# Substitutions in a minibinder designed against a DUF1905 domain-containing protein

The target was a DUF1905 domain-containing protein from Actinomycetes.

Target sequence: MAEVKVARDRIDIEFGRWERTWTGRGRVTVPLAAVDGAACVDRPLRVPRGTRRGCHVSGVAKIGVWGLVRGPRRLVAVRRGRPGLHLTLNRELAGDDFDEIVVSHRDAAGLTRRIHRAAADRRGRT

Starting binder sequence: DLYEEAFDYMDELEKSPDPEKVIKKMKKATKKYLPEFYKFLLKMLKASNFDKEVIELVEKIFNQ

Every structure and every change in binding described here was predicted by a model, not measured.

Trial 1. Leu34→Gly, in the binder's second helix, came out far behind the starting design in the prediction and was discarded. Leu34 had made no consistent contact with the target, yet the variant could not be placed reliably. Glycine favors helices poorly and removes a hydrophobic side chain, so it may have unsettled the binder's own fold.

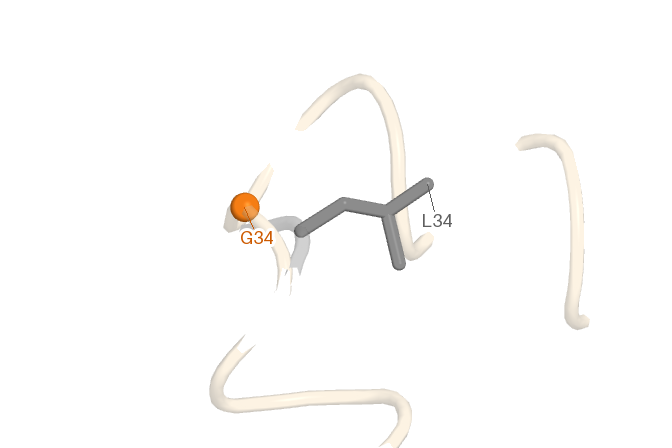
Leu34→Gly overlaid on the earlier pose, with the old side chain gray and the new one orange; target residues, blue in close-ups, are too distant to appear. Each close-up shows one of several predicted models, with close polar atoms joined by dashes; the text follows the consensus of the predictions, so the two can differ.

Trial 2. Ala47→Arg, also in the second helix, gave a better predicted binder, which became the running best. Both side chains rested against target Trp22. Arginine can lay its long chain and charged tip along an aromatic ring, but the contacts did not reveal why it helped here.

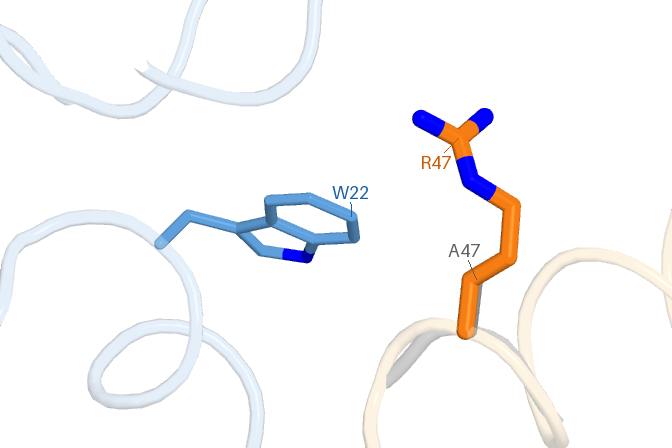
Ala47→Arg beside target Trp22.

Trial 3. With Glu4→Asp and Asp11→Met in the first helix, computed binding went down sharply, and neither was kept. No dependable complex was modelled. Binder Glu4 had lain against target Arg80, while binder Asp11 had formed a salt bridge with target Arg79 and hydrogen bonds with the target's Trp18 and Met1 backbone. Methionine cannot reproduce that polar network, although either substitution could have been responsible.

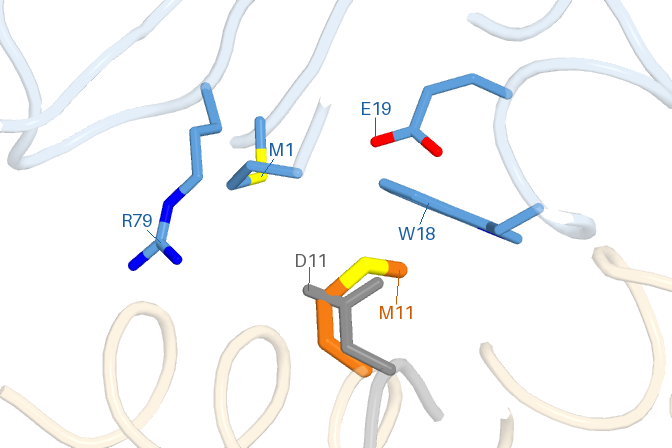
Asp11→Met with target Met1, Trp18, Glu19 and Arg79.

Trial 4. Asp11→Ser with Ser48→Thr made a much poorer predicted binder, which was dropped. Its position on the target was uncertain. Binder Ser48, in the second helix, had touched target Trp18 and hydrogen-bonded to target Trp22 and, through its own backbone, Thr21. Threonine's extra methyl group may have crowded this site, while serine at position 11 lacked the charge to pair with target Arg79.

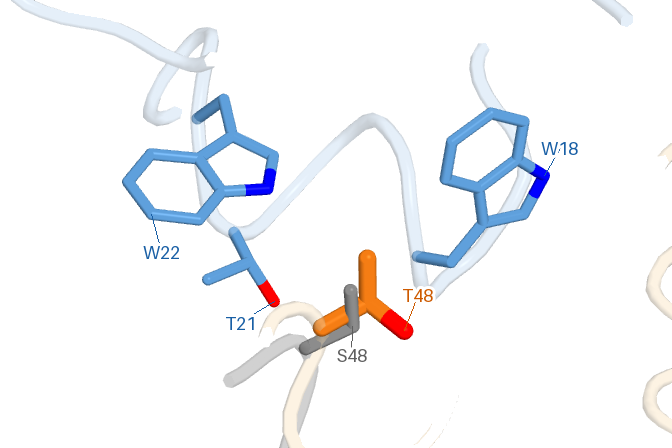
Ser48→Thr among target Trp18, Thr21 and Trp22.

Trial 5. Asp11→Phe and Phe50→Trp came out far behind in the prediction and were set aside. The model found no convincing arrangement for the two proteins. Phenylalanine offered none of the polar bonds of binder Asp11, and tryptophan enlarged a binder loop residue that had fitted against target Trp18. Lost bonds and added bulk were both plausible causes.

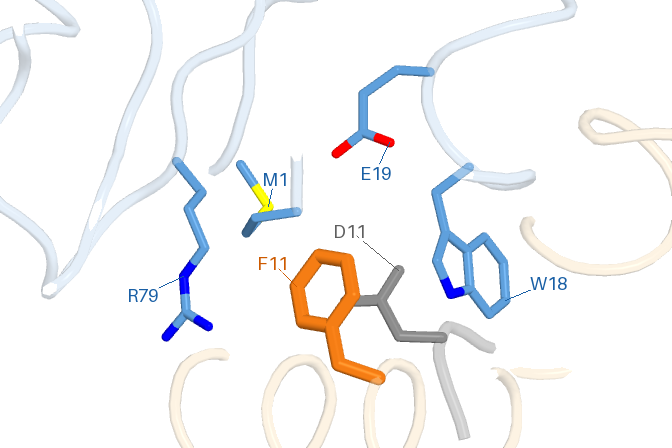
Asp11→Phe with target Met1, Trp18, Glu19 and Arg79.

Trial 6. Met44→Lys in the second helix and Asn49→Gly in the following loop sent computed binding far down, so the running best stood. The variant had no reliable placement, although the original residues had only grazed target Cys55 and Thr21, respectively. A charge at a hydrophobic position, or a looser loop, may have disturbed the binder's shape.

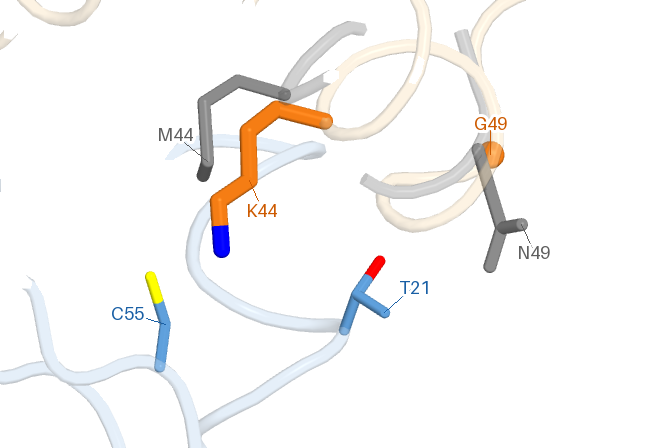
Met44→Lys and Asn49→Gly with target Thr21 and Cys55.

Trial 7. Leu2→His in the first helix and Glu36→Lys in the second came out ahead in the prediction, and both were carried forward. Neither position engaged the target consistently, before or after. The only new feature was that binder Asp11 lay near the like-charged target Glu19, which would ordinarily be unfavorable. The contacts therefore left the gain unexplained.

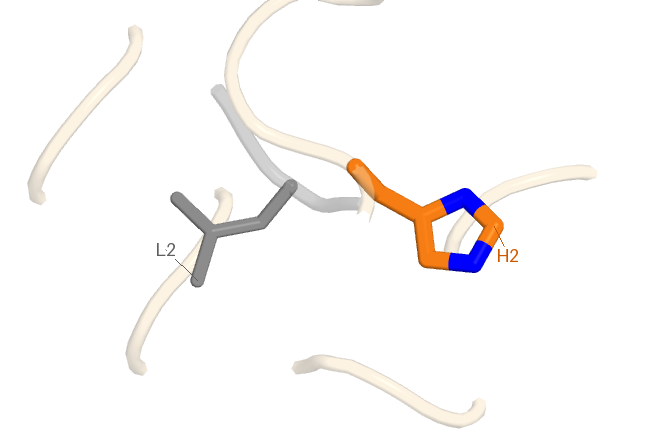
Leu2→His, with no target residue near enough to be drawn.

Trial 8. With Asp1→Ser and Tyr3→Lys at the binder's amino-terminal end, computed binding went up, giving a new running best. Serine replaced a salt bridge to target Arg80 with a hydrogen bond, and lysine, like tyrosine, leaned on target Val60. Binder Phe7, Asp11 and Glu14 gained packing against target Val57, Met1 and Gly16, respectively. Binder Asp11 also ceased to lie near target Glu19, while binder Asp8 lost a salt bridge to target Arg106. The pair may have seated the first helix more snugly.

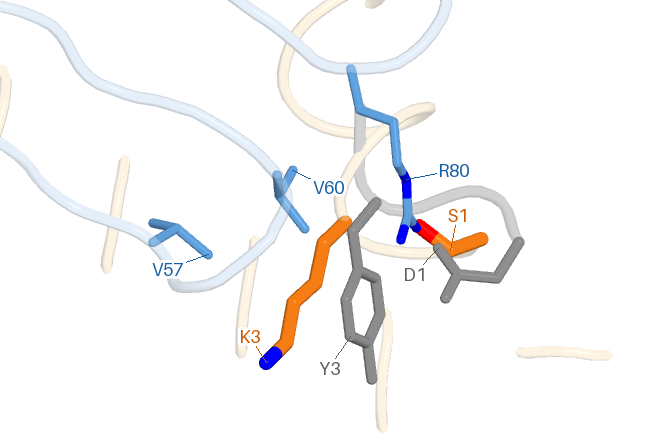
Tyr3→Lys and Asp1→Ser with target Val57, Val60 and Arg80.

Trial 9. Lys3→Val and Asp8→Phe, both in the first helix, yielded a poorer predicted binder and were not retained. Valine reached target Val57 as well as Val60, but phenylalanine gave up the salt bridges to target Arg79 and Arg82 and found no lasting partner. Binder Glu4, Phe7 and Asp11 also lost packing against target Arg80, Arg79 and Met1, respectively. These losses apparently outweighed the added hydrophobic contact.

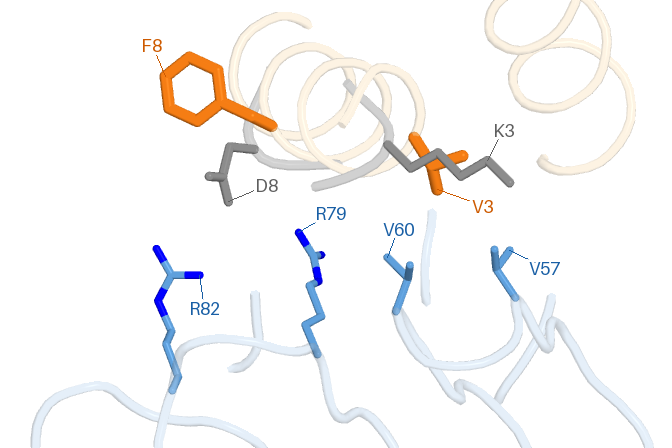
Lys3→Val and Asp8→Phe with target Val57, Val60, Arg79 and Arg82.

Trial 10. Glu4→Lys left computed binding about the same and was not adopted. Glutamate had packed against target Arg80 and formed a salt bridge with it, whereas lysine merely brushed target Val60, Arg80 and Gly81. Binder Glu14 also lost its packing with target Gly16. Tolerance of a charge reversal suggested that this salt bridge contributed little.

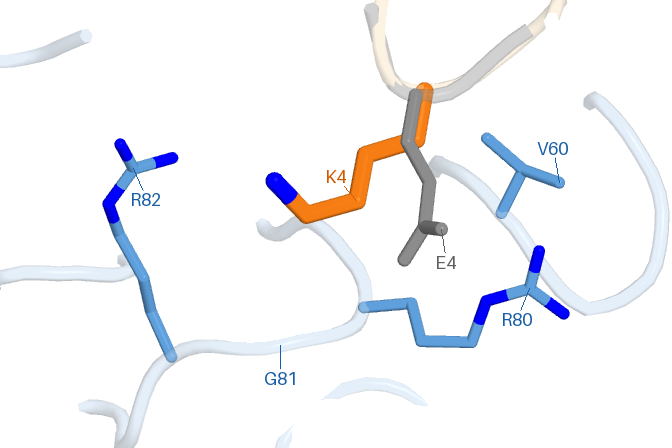
Glu4→Lys near target Val60, Arg80, Gly81 and Arg82.

Trial 11. Lys15→Arg with Arg47→Ala came out about level in the prediction, leaving the running best unchanged. In the binder's first helix, Arg15 turned a glancing contact with target Glu3 into a salt bridge and hydrogen-bonded to the backbone of target Met1. Binder Ala47 still met target Trp22. The new bonds may have offset the reversal of trial 2, but Lys15→Arg was not tested alone.

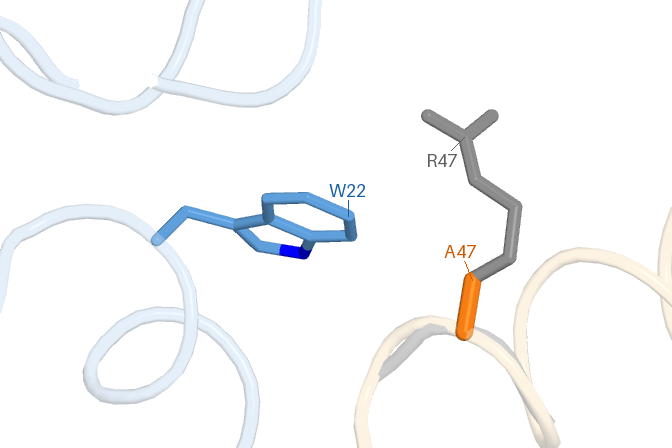
Arg47→Ala beside target Trp22.

Trial 12. Lys3→Val with Met10→Pro produced a far poorer predicted binder and was rejected. The original residues had packed against target Val60 and Trp18, respectively, and the variant could not be positioned with confidence. Proline lacks the backbone hydrogen-bond donor that a helix needs, making it the likelier cause, especially as binder Val3 had been compatible with a defined complex in trial 9.

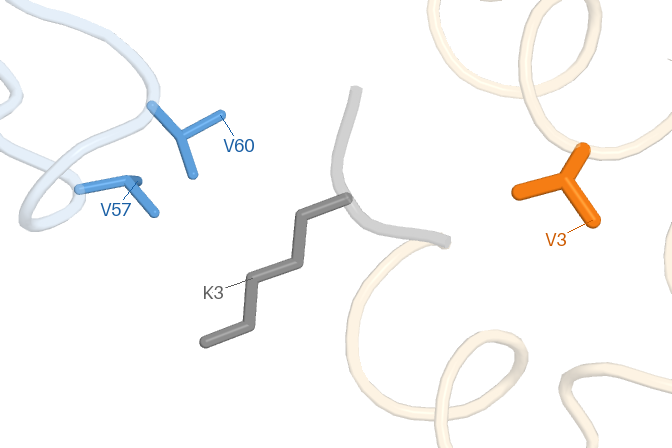
Lys3→Val overlaid on the earlier pose, with target Val57 and Val60.

Trial 13. After Lys3→His and Phe50→Ile, computed binding went down steeply, and both were discarded. Histidine contacted target Val57 and Val60, but isoleucine lost phenylalanine's hold on target Trp18. Nearby, binder Arg47 no longer packed against target Trp22, and binder Ser48 lost its hydrogen bonds to target Thr21 and Trp22, although binder Asn49 gained others with target Arg17 and Thr21. The aromatic ring probably helped keep this whole segment in place.

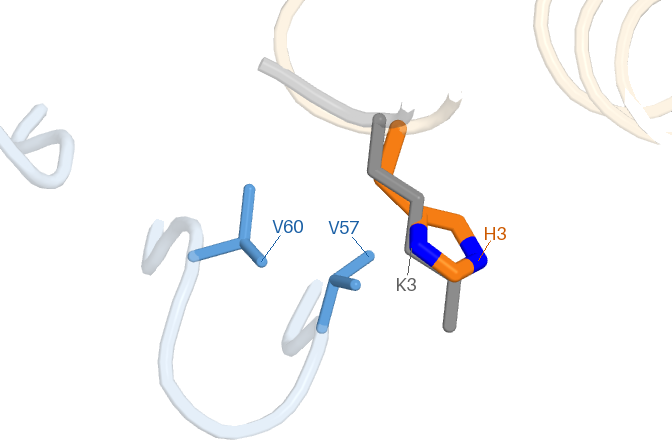
Lys3→His with target Val57 and Val60.

Trial 14. Asp8→Asn gave a comparable predicted binder and was not carried forward. The neutral amide only skimmed target Arg79 and Arg82, where aspartate had formed salt bridges. Those bridges thus seemed dispensable, and loss of this charge alone was unlikely to explain trial 9.

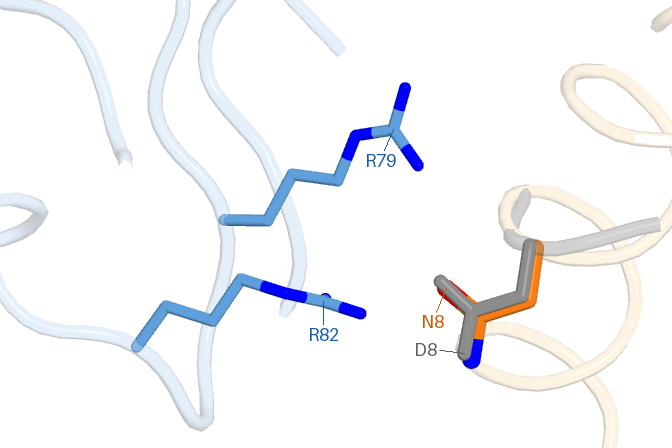
Asp8→Asn with target Arg79 and Arg82.

Trial 15. Arg47→Asp made no appreciable difference to computed binding, and arginine was retained. Aspartate rested against target Trp22, as arginine and alanine had. Since opposite charges performed alike, the gain in trial 2 was unlikely to reflect a specific attraction between a cation and the ring.

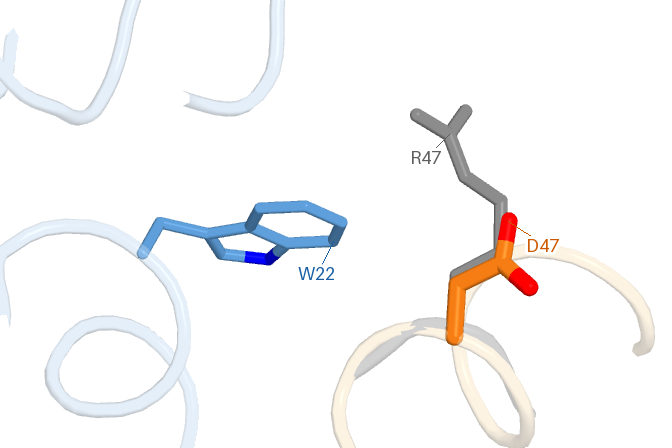
Arg47→Asp beside target Trp22.

Trial 16. Lys3→Leu and Glu4→Asp came out far behind in the prediction and were dropped. Leucine lost the contact with target Val60, and the shorter acid switched from target Arg80 to Arg79, forming a salt bridge and a hydrogen bond through its own backbone. Binder Phe7 lost packing with target Val57 and Arg79, as did binder Asp11 with target Met1. The first helix may have shifted, though neither substitution was isolated.

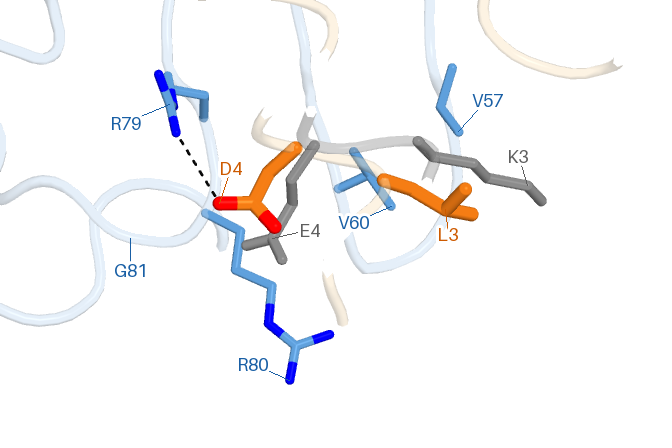
Glu4→Asp and Lys3→Leu with target Val57, Val60, Arg79, Arg80 and Gly81.

Trial 17. With Glu4→Met, computed binding held roughly steady, and glutamate stayed. Methionine preserved the packing against target Arg80 without the salt bridge. As with lysine in trial 10, this implied that binder position 4 did not need a negative charge.

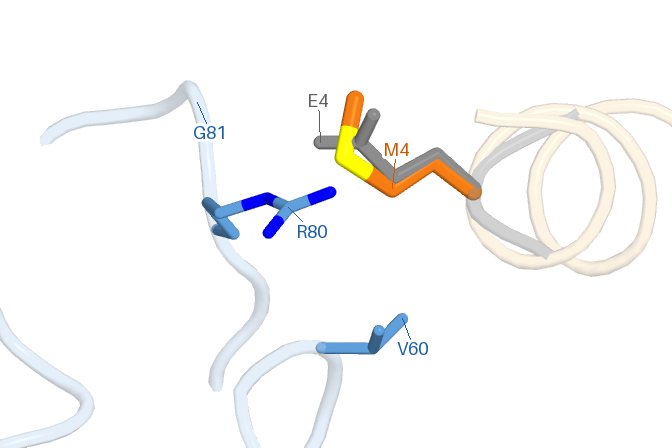
Glu4→Met near target Val60, Arg80 and Gly81.

Trial 18. Asp8→Gln with Met44→Glu made a much poorer predicted binder, and neither was kept. No trustworthy complex emerged. Glutamine removed the charge facing target Arg79 and Arg82, but asparagine had done so harmlessly. Suspicion therefore fell on the charge introduced at binder position 44, near target Cys55, as in trial 6, although glutamine's extra length could also have mattered.

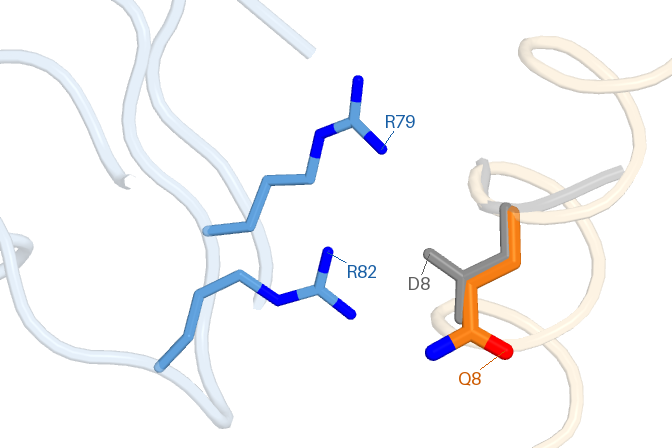
Asp8→Gln overlaid on the earlier pose, with target Arg79 and Arg82.

The best design overall came from trial 8 and carried Asp1→Ser, Leu2→His, Tyr3→Lys, Glu36→Lys and Ala47→Arg. It was a far better predicted binder than the starting design, and its interface was modelled with confidence.

Final binder sequence: SHKEEAFDYMDELEKSPDPEKVIKKMKKATKKYLPKFYKFLLKMLKRSNFDKEVIELVEKIFNQ

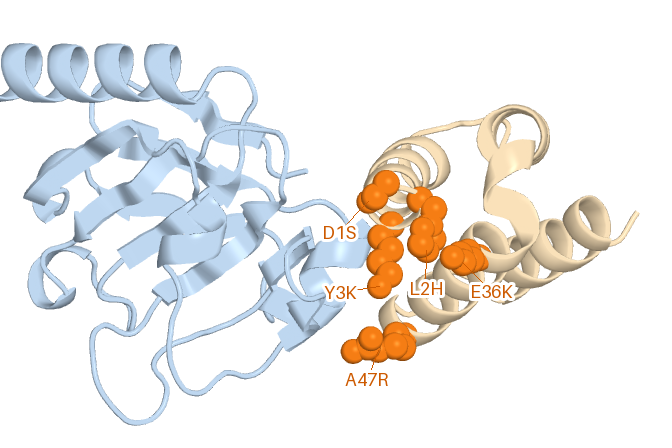
The whole final complex, with the target pale blue, the binder pale orange and side chains that differ from the start as orange spheres.

Taken together, the predictions favored a binder that surrounded target Trp18, using Phe7, Met10, Asp11 and Glu14 from the first helix, Ser48 from the second and Phe50 from the adjoining loop. The binder's aromatic Phe7 also covered target Val57, Val60 and Ala61, with binder Lys3 and Phe40 adding packing on that patch. The favored designs kept a short acid at binder position 11, linking target Met1, Trp18 and Arg79, a small hydrogen-bonding residue at 48 and phenylalanine at 50. These preferences were inferred from paired substitutions, while the roles of binder Phe7, Glu14 and Phe40 rested on contacts alone.

Charge mattered less at binder positions 4, 8 and 47. Glutamate, lysine or methionine served at 4, aspartate or asparagine at 8, and arginine or aspartate at 47, against target Trp22. The predictions disfavored glycine at binder position 34 and, with less certainty about the individual cause, proline at 10, a charge in place of Met44, aspartate at 4 and phenylalanine at 8. Above all, they favored keeping the helices intact and preserving the packing and hydrogen bonds around target Trp18.